The target is a bacterial ATPase, or possibly one domain of it. Its site combines a patch of strands bearing hydrophobic side chains with helices and loops rich in charged and polar residues.

Target sequence: MKINRLQFSIDIKAGKTEIWQALWNERSYRDWAGVFLDGSYAITDDWKEGSKVLFLSPDQNGIYSIIKKHIPNKIMMFEHQGNVVKGKEQPIDDETKKWSGTTELYTLTEGTGYNILTVDIDVLDEHLHFMKNTFPKALERIKNNCR

The starting design, a 94-residue minibinder: MSKEEIRKKAEETIKEIFKLFREFASTPFPEDQSEFIKAVRKFYFKMFKYLGELFEKAENEGISKEEAEKILEFAKMVLELVKKINEEVREELQ

A model of the two together, with the target as the first chain:
């Protein structure tokens, strides 16, 4: 099993705050994350560094992650920890250790007359084609939700 | 009700609670959320994890009828509470 670092970016003619809201507002998150799997949502007690976040499908399966870095309007970094099965966090077993500690990084930087949203994400070989094909669509959804 | 019927009702009730948590998570909250909304998020996050454990127990055919009854009664109480909380959240945002 091999881990690949992919990078995606999109230029958005919108303010940093509007882009950040389109990313992490719970309703907006469901919209763009739904491109990967319809009905995707996230829950956490807050969106601060050190907090746990569950990234879930409608059947309460998914992953639990830690927010490793959060600078509003600039950086959001998740470190993925393990699986959630029917609402219950699973221990980090031998199969989970193969991907536990992978990261997903969202960075917002300034261009001339626009902002640049960049995503750096660790992706397993078996998910490469899906991510390369799907992430650009999710980024377009985020762009379309900006005002 | 038989033990199997009680277990299935408990599972169904917990699934309905999960649906209400998902509905809350999709609510378009203002950026400066009230202390009430923040408290609900924290409560739902903790309750979600506990309900996941109870769902697993309800799926176990080996639990006693009495344990299944306790899970169902707790789930019914939580369902009614979460319905009321979600209604209050919607009213606050109007």
């Amino acid at each position: 099993m091999k881990i690949n670092r992919l990078q995606f970016s999109i230029d958005i003619k919108a303010g940093k705050t509007e882009i950040w809201q389109a990313l992490w507002n719970e309703r907006s998150y469901r919209d763009w994350a739904g491109v990967f799997l319809d009905g995707s949502y996230a829950i956490t007690d807050d969106w601060k560094e050190g907090s746990k976040v569950l990234f879930l499908s409608p059947d309460q399966n998914g992953i639990y992650s830690i927010i490793k870095k959060h600078i509003p309007n600039k950086i959001m970094m998740f470190e993925h920890q393990g699986n959630v099965v029917k609402g219950k966090e699973q221990p980090i077993d031998d199969e989970t250790k193969k991907w536990s500690g992978t990261t997903e990084l969202y960075t917002l930087t300034e261009g001339t007359g626009y902002n640049i949203l960049t995503v750096d994400i660790d992706v397993l070989d078996e998910h490469l084609h899906f991510m390369k094909n799907t992430f650009p669509k999710a980024l377009e959804r985020i762009k379309n939700n900006c005002r | 009700m038989s033990k199997e019927e009680i277990r299935k009702k408990a599972e169904e009730t917990i699934k309905e609670i999960f649906k209400l948590f998902r509905e809350f998570a999709s609510t378009p909250f203002p950026e400066d959320q009230s202390e009430f909304i923040k408290a609900v998020r924290k409560f739902y996050f903790k309750m979600f994890k506990y309900l996941g454990e109870l769902f697993e127990k309800a799926e176990n055919e080996g639990i006693s009828k009495e344990e299944a009854e306790k899970i169902l009664e707790f789930a019914k109480m939580v369902l009614e509470l979460v319905k009321k909380i979600n209604e209050e959240v919607r009213e606050e945002l109007q």

The binder meets the site mainly through its first two helices. All structures and effects on binding here are computed, and none has been tested by experiment. Each round edits the current lead, initially the starting design.

## Round 1: positions 42, 48 and 55

Three edits fall in the binder's second helix: lysine 42 to valine, phenylalanine 48 to tyrosine and phenylalanine 55 to isoleucine. Lys42 touches target Asp45 and forms a salt bridge with Asp46, Phe48 lies against target Ile43, Leu54, Leu56, Gln60 and Gly87, and Phe55 rests on target Lys86.

Predicted binding is far weaker, and the variant has no reliable placement on the target. The loss cannot be assigned to any one edit.

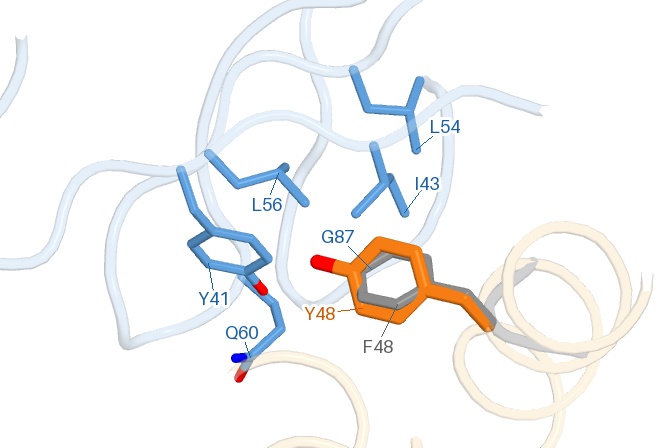
Phenylalanine 48 (gray) to tyrosine (orange), overlaid on the earlier pose, with target Tyr41, Ile43, Leu54, Leu56, Gln60 and Gly87 in blue. Each close-up shows one of several predicted models, with close polar atoms joined by dashes; a bond that most other predictions lack is treated as absent in the text.

## Round 2: position 18

In the first helix, the edit is phenylalanine 18 to serine, replacing a ring that lies against target Gln60. Computed binding drops sharply, and no dependable complex emerges. Serine is probably too small to cover the same surface.

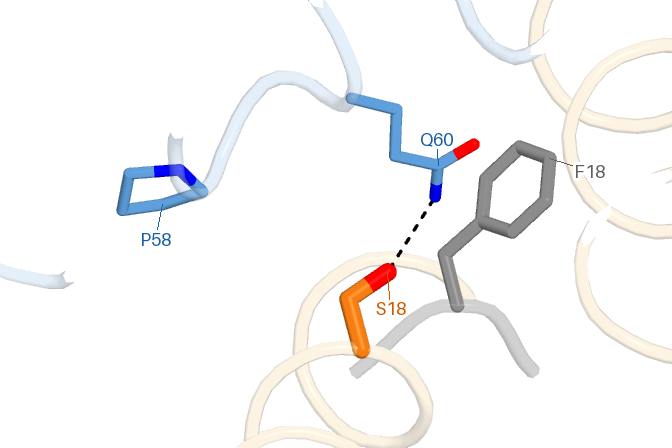
Phenylalanine 18 to serine, beside target Pro58 and Gln60.

## Round 3: position 48

Changing phenylalanine 48 to tryptophan enlarges the ring that sits on target Ile43, Leu54 and Leu56. The variant scores far below the current lead, and its position is uncertain. Tryptophan is also hydrophobic, so the likely difficulty is fitting its double ring into the space.

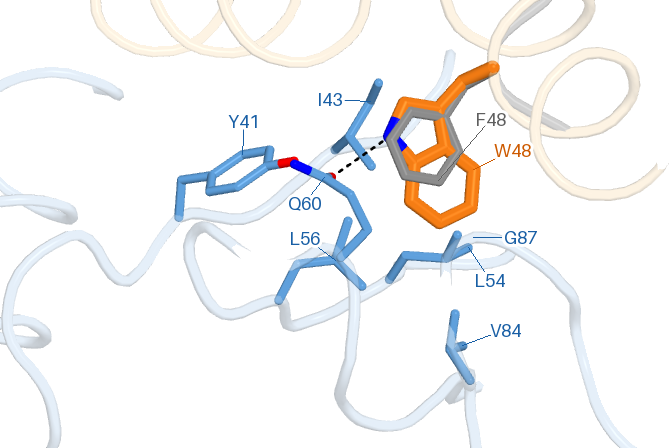
Phenylalanine 48 to tryptophan, among target Ile43, Leu54, Leu56, Gln60, Val84 and Gly87.

## Round 4: position 25

The edit is alanine 25 to lysine, in the first helix. The alanine just grazes target Glu26, Arg27, Tyr41, Ala42 and Ile43. Predicted binding becomes much weaker, with no trustworthy pose. A long, charged side chain may not fit here, even with a glutamate nearby.

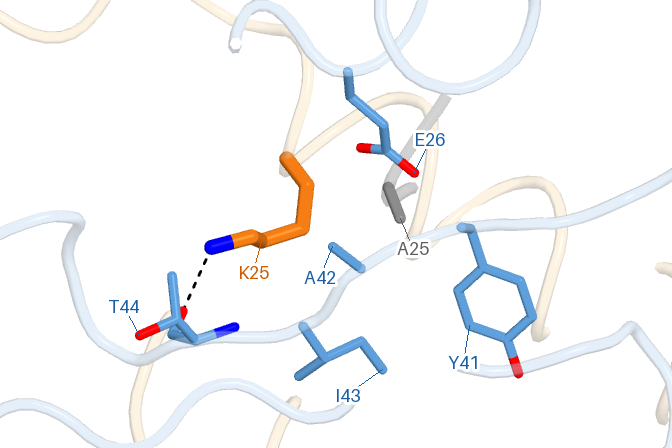
Alanine 25 to lysine, near target Glu26, Tyr41, Ala42, Ile43 and Thr44.

## Round 5: position 42

Editing lysine 42 to glutamate reverses the charge that meets target Asp45 and Asp46. Computed binding goes down steeply. The new contacts are unresolved, but an attraction to this acidic loop has plausibly become a repulsion.

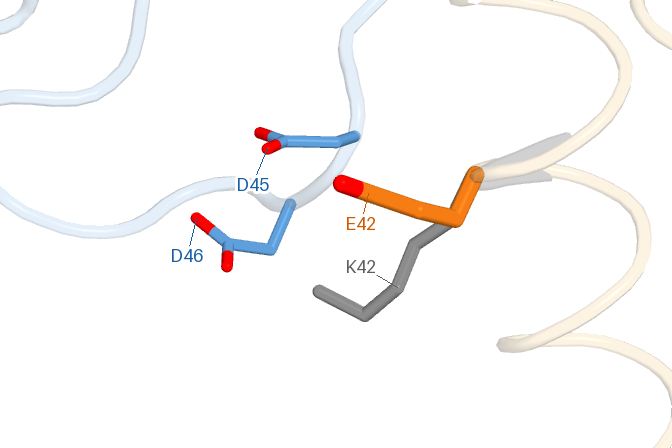
Lysine 42 to glutamate, overlaid on the earlier pose, with target Asp45 and Asp46.

## Round 6: position 52

The edit is glycine 52 to aspartate, where the second helix brushes target Lys86, Gly87 and Lys88. This design scores far below the current lead and cannot be placed reliably. Having no side chain, glycine may let the target loop approach more closely than aspartate can.

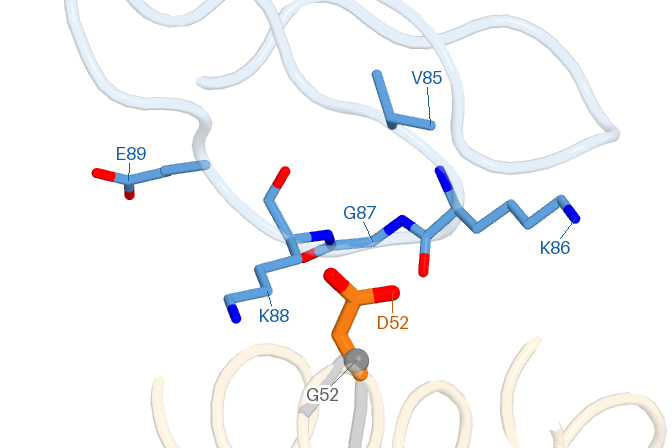
Glycine 52 to aspartate, overlaid on the earlier pose, with target Val85 through Glu89.

## Round 7: position 45

Changing phenylalanine 45 to aspartate replaces a second-helix ring that covers target Ile43, Thr44, Asp45, Lys52 and Leu54. The result is far weaker predicted binding and no settled pose. A short, charged side chain probably cannot cover the hydrophobic residues, and target Asp45 may repel it.

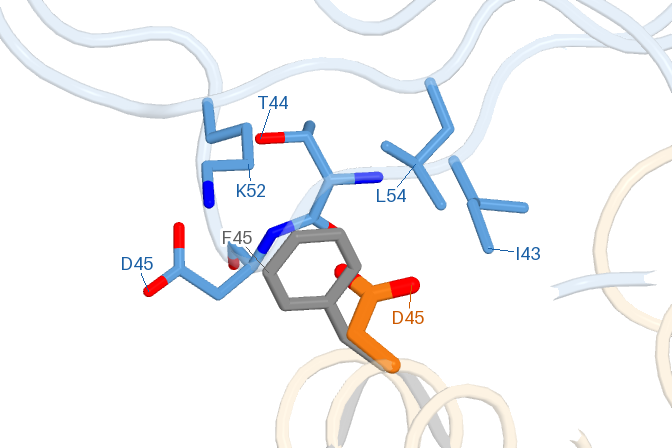
Phenylalanine 45 to aspartate, overlaid on the earlier pose, with target Ile43, Thr44, Asp45, Lys52 and Leu54.

## Round 8: position 55

The edit is phenylalanine 55 to glutamate, at the ring resting on target Lys86. Computed binding goes down, and the arrangement of the complex is uncertain. Lysine has a long hydrocarbon stem, and covering it may matter more here than offering an opposite charge.

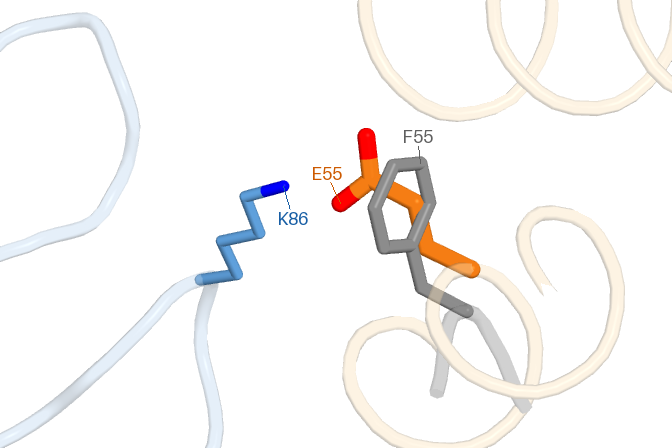
Phenylalanine 55 to glutamate, next to target Lys86.

## Round 9: position 48

Editing phenylalanine 48 to asparagine substitutes an amide for the ring on target Ile43, Leu54 and Leu56. Predicted binding is much weaker. No clear pose is available, but the small, polar side chain likely leaves this hydrophobic patch poorly covered.

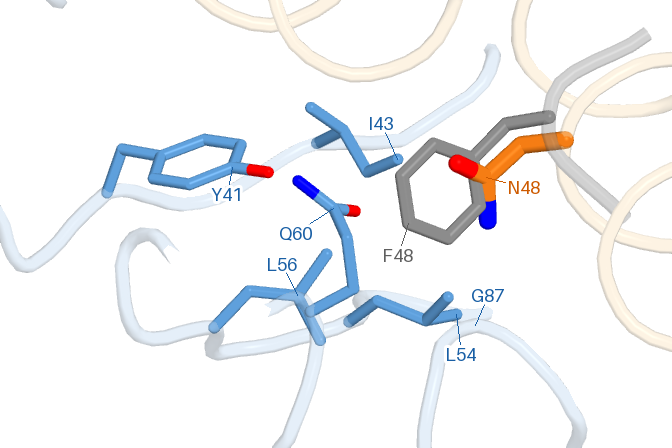
Phenylalanine 48 to asparagine, with target Tyr41, Ile43, Leu54, Leu56, Gln60 and Gly87.

## Round 10: position 48

The edit is phenylalanine 48 to proline, over the same hydrophobic patch. The variant scores far below the current lead, again without a reliable placement. Besides removing the aromatic ring, proline may distort the helix, because its backbone cannot donate a hydrogen bond.

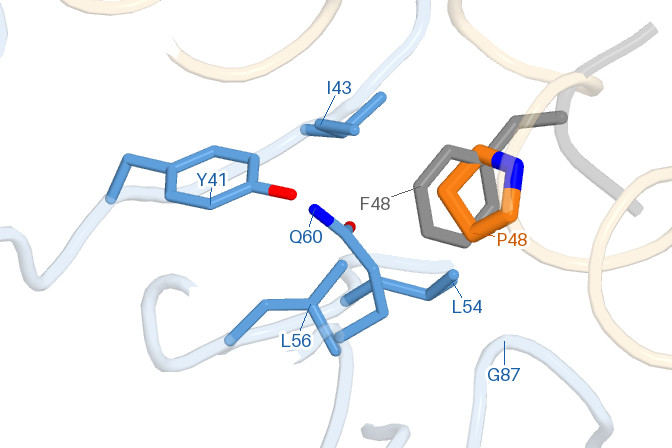
Phenylalanine 48 to proline, with target Tyr41, Ile43, Leu54, Leu56, Gln60 and Gly87.

## Round 11: position 41

In the second helix, the edit is arginine 41 to threonine. The arginine forms a salt bridge with target Glu26 and lies against Thr44 and Asp45. Computed binding falls a long way, leaving the pose in doubt. Short and neutral, threonine presumably replaces neither the reach nor the charge.

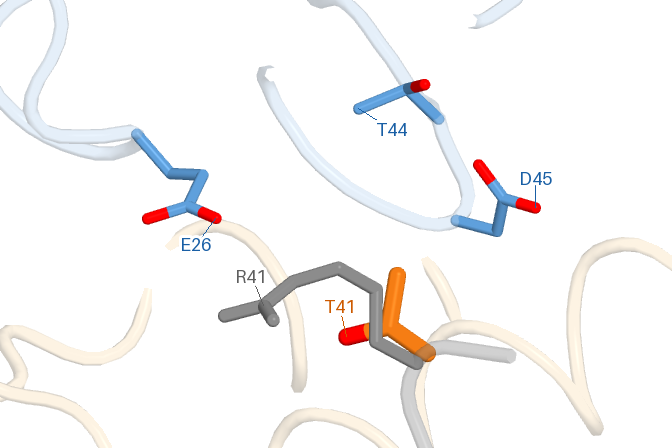
Arginine 41 to threonine, overlaid on the earlier pose, with target Glu26, Thr44 and Asp45.

## Round 12: position 25

Changing alanine 25 to valine enlarges a side chain in light contact with target Glu26, Arg27 and Tyr41 through Ile43. Predicted binding is stronger, and this variant becomes the current lead. Val25 sits against target Glu26. Taken with the lysine result, this suggests a small gap that suits a compact nonpolar group.

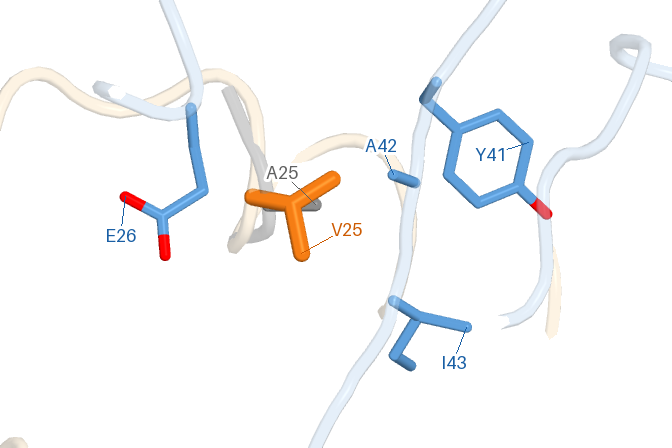
Alanine 25 to valine, near target Glu26, Tyr41, Ala42 and Ile43.

## Round 13: position 18

The edit is phenylalanine 18 to tryptophan, at the ring touching target Gln60. Computed binding goes up, so Trp18 joins Val25 in the current lead.

Trp18 keeps the contact with target Gln60 and also reaches Lys86 and Gly87. Elsewhere, binder Glu53 gains a salt bridge to target Lys88. Broad coverage seems to count at this position, which would also explain the loss with serine.

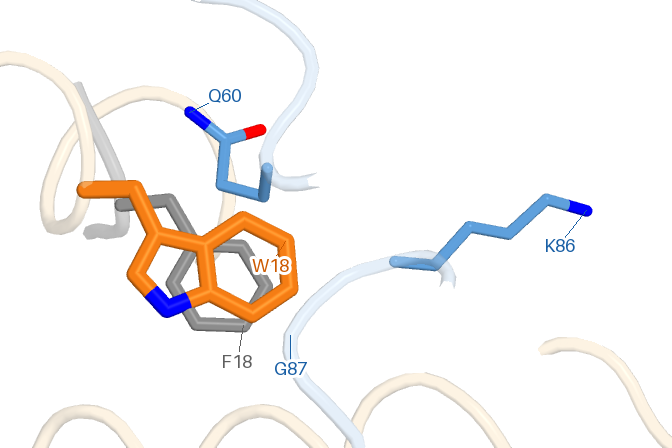
Phenylalanine 18 to tryptophan, with target Gln60, Lys86 and Gly87.

## Round 14: positions 25, 27 and 29

The edits are valine 25 to leucine and, in the loop after the first helix, threonine 27 to serine and phenylalanine 29 to aspartate. In the current lead, Val25 only grazes target Glu26 and Arg30, Thr27 brushes target Asn25, and Phe29 lies against target Trp20, Trp24 and His70.

The variant scores below the current lead and is dropped. Leu25 lightly touches target Glu26 and Ala42, while Ser27 skims target Trp24, Asn25, Glu26 and Trp47. Asp29 has no lasting contact, and binder Glu53 loses its salt bridge. Removing the aromatic ring or crowding position 25 could be responsible, but the effects cannot be separated.

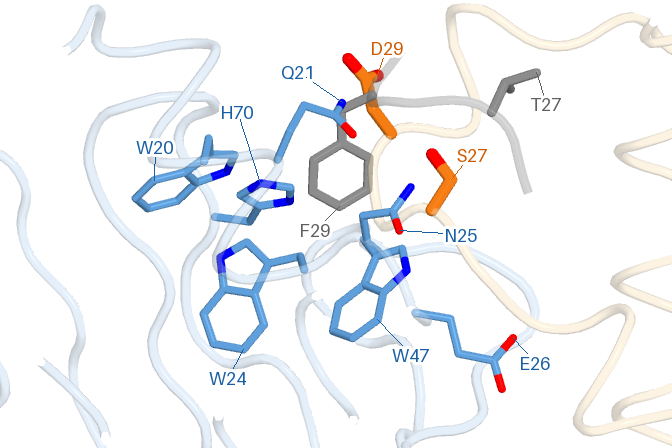
Phenylalanine 29 to aspartate and threonine 27 to serine, with target Trp20, Gln21, Trp24, Asn25, Glu26, Trp47 and His70.

## Round 15: position 33

The edit is glutamine 33 to glutamate, at a binder loop residue with no consistent target contact. Predicted binding is stronger, and the edit is carried forward. Glu33 has no steady partner on the target either, so the contacts do not explain the gain.

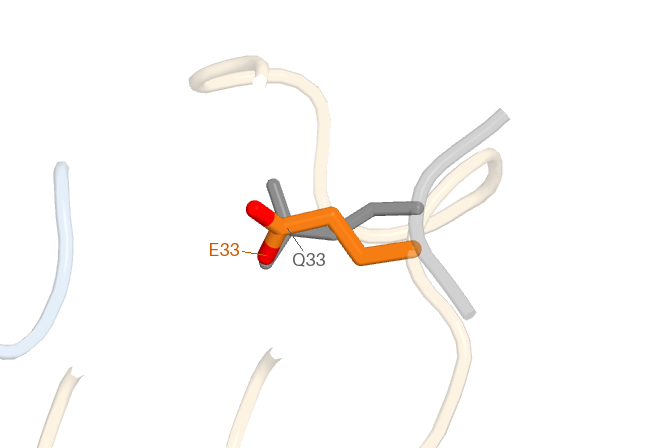
Glutamine 33 to glutamate, with no target residue near enough to draw.

## Round 16: positions 21, 27 and 62

The edits are phenylalanine 21 to leucine in the first helix, and threonine 27 to methionine and glycine 62 to lysine in loops. None of the old residues steadily touches the target in the current lead.

Computed binding rises, and all three edits are kept. Of the new residues, only Met27 reaches the target, brushing Arg27. Binder Arg22 gains hydrogen bonds to target Gln60 and the backbone of Pro58, and binder Val25 again rests on target Glu26. The benefit may come from a small shift in how the binder sits, though no single edit can be credited.

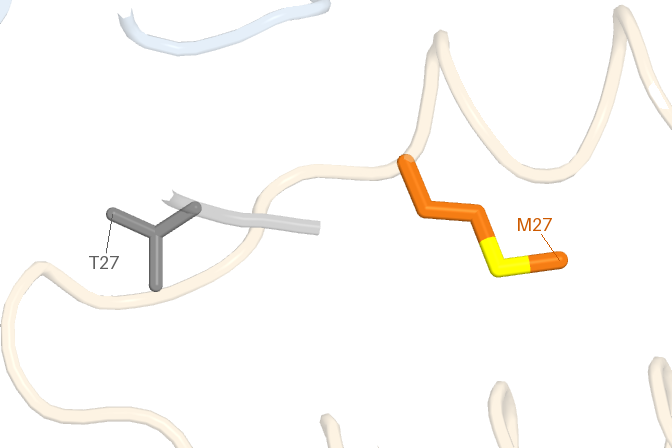
Threonine 27 to methionine, with the old binder overlaid on the new pose and no target residue near enough to draw.

## What the predictions favor

The best design overall comes from round 16: MSKEEIRKKAEETIKEIWKLLREFVSMPFPEDESEFIKAVRKFYFKMFKYLGELFEKAENEKISKEEAEKILEFAKMVLELVKKINEEVREELQ

It carries Trp18, Leu21, Val25, Met27, Glu33 and Lys62. Its complex is modeled with confidence, and its predicted binding is far stronger than that of the starting design.

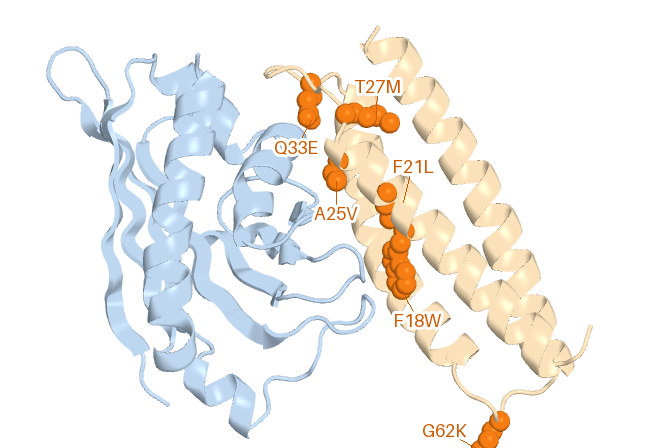
The final complex, with the target pale blue, the binder pale orange and side chains that differ from the start as orange spheres.

At the center of the interface, the predictions favor phenylalanine at binder positions 45 and 48, covering the hydrophobic patch of target Ile43, Leu54 and Leu56. They prefer the broader tryptophan at 18, against target Gln60 and Lys86, and a compact valine at 25, against target Glu26 and Tyr41. Along the target's Lys86 loop, they favor keeping binder Gly52 and Phe55.

Around this center, the predictions favor positive charge at binder positions 41 and 42, facing target Glu26 and Asp45. Binder Glu53 and Glu56 pair with target Lys88, and binder Glu59 with target Lys86, although no round edits these glutamates.

The changes to avoid, by these predictions, are small polar or acidic replacements for the interface rings, tryptophan or proline at 48, charged side chains at the apparently tight positions 25 and 52, and loss of the positive charges that face the target's acidic residues.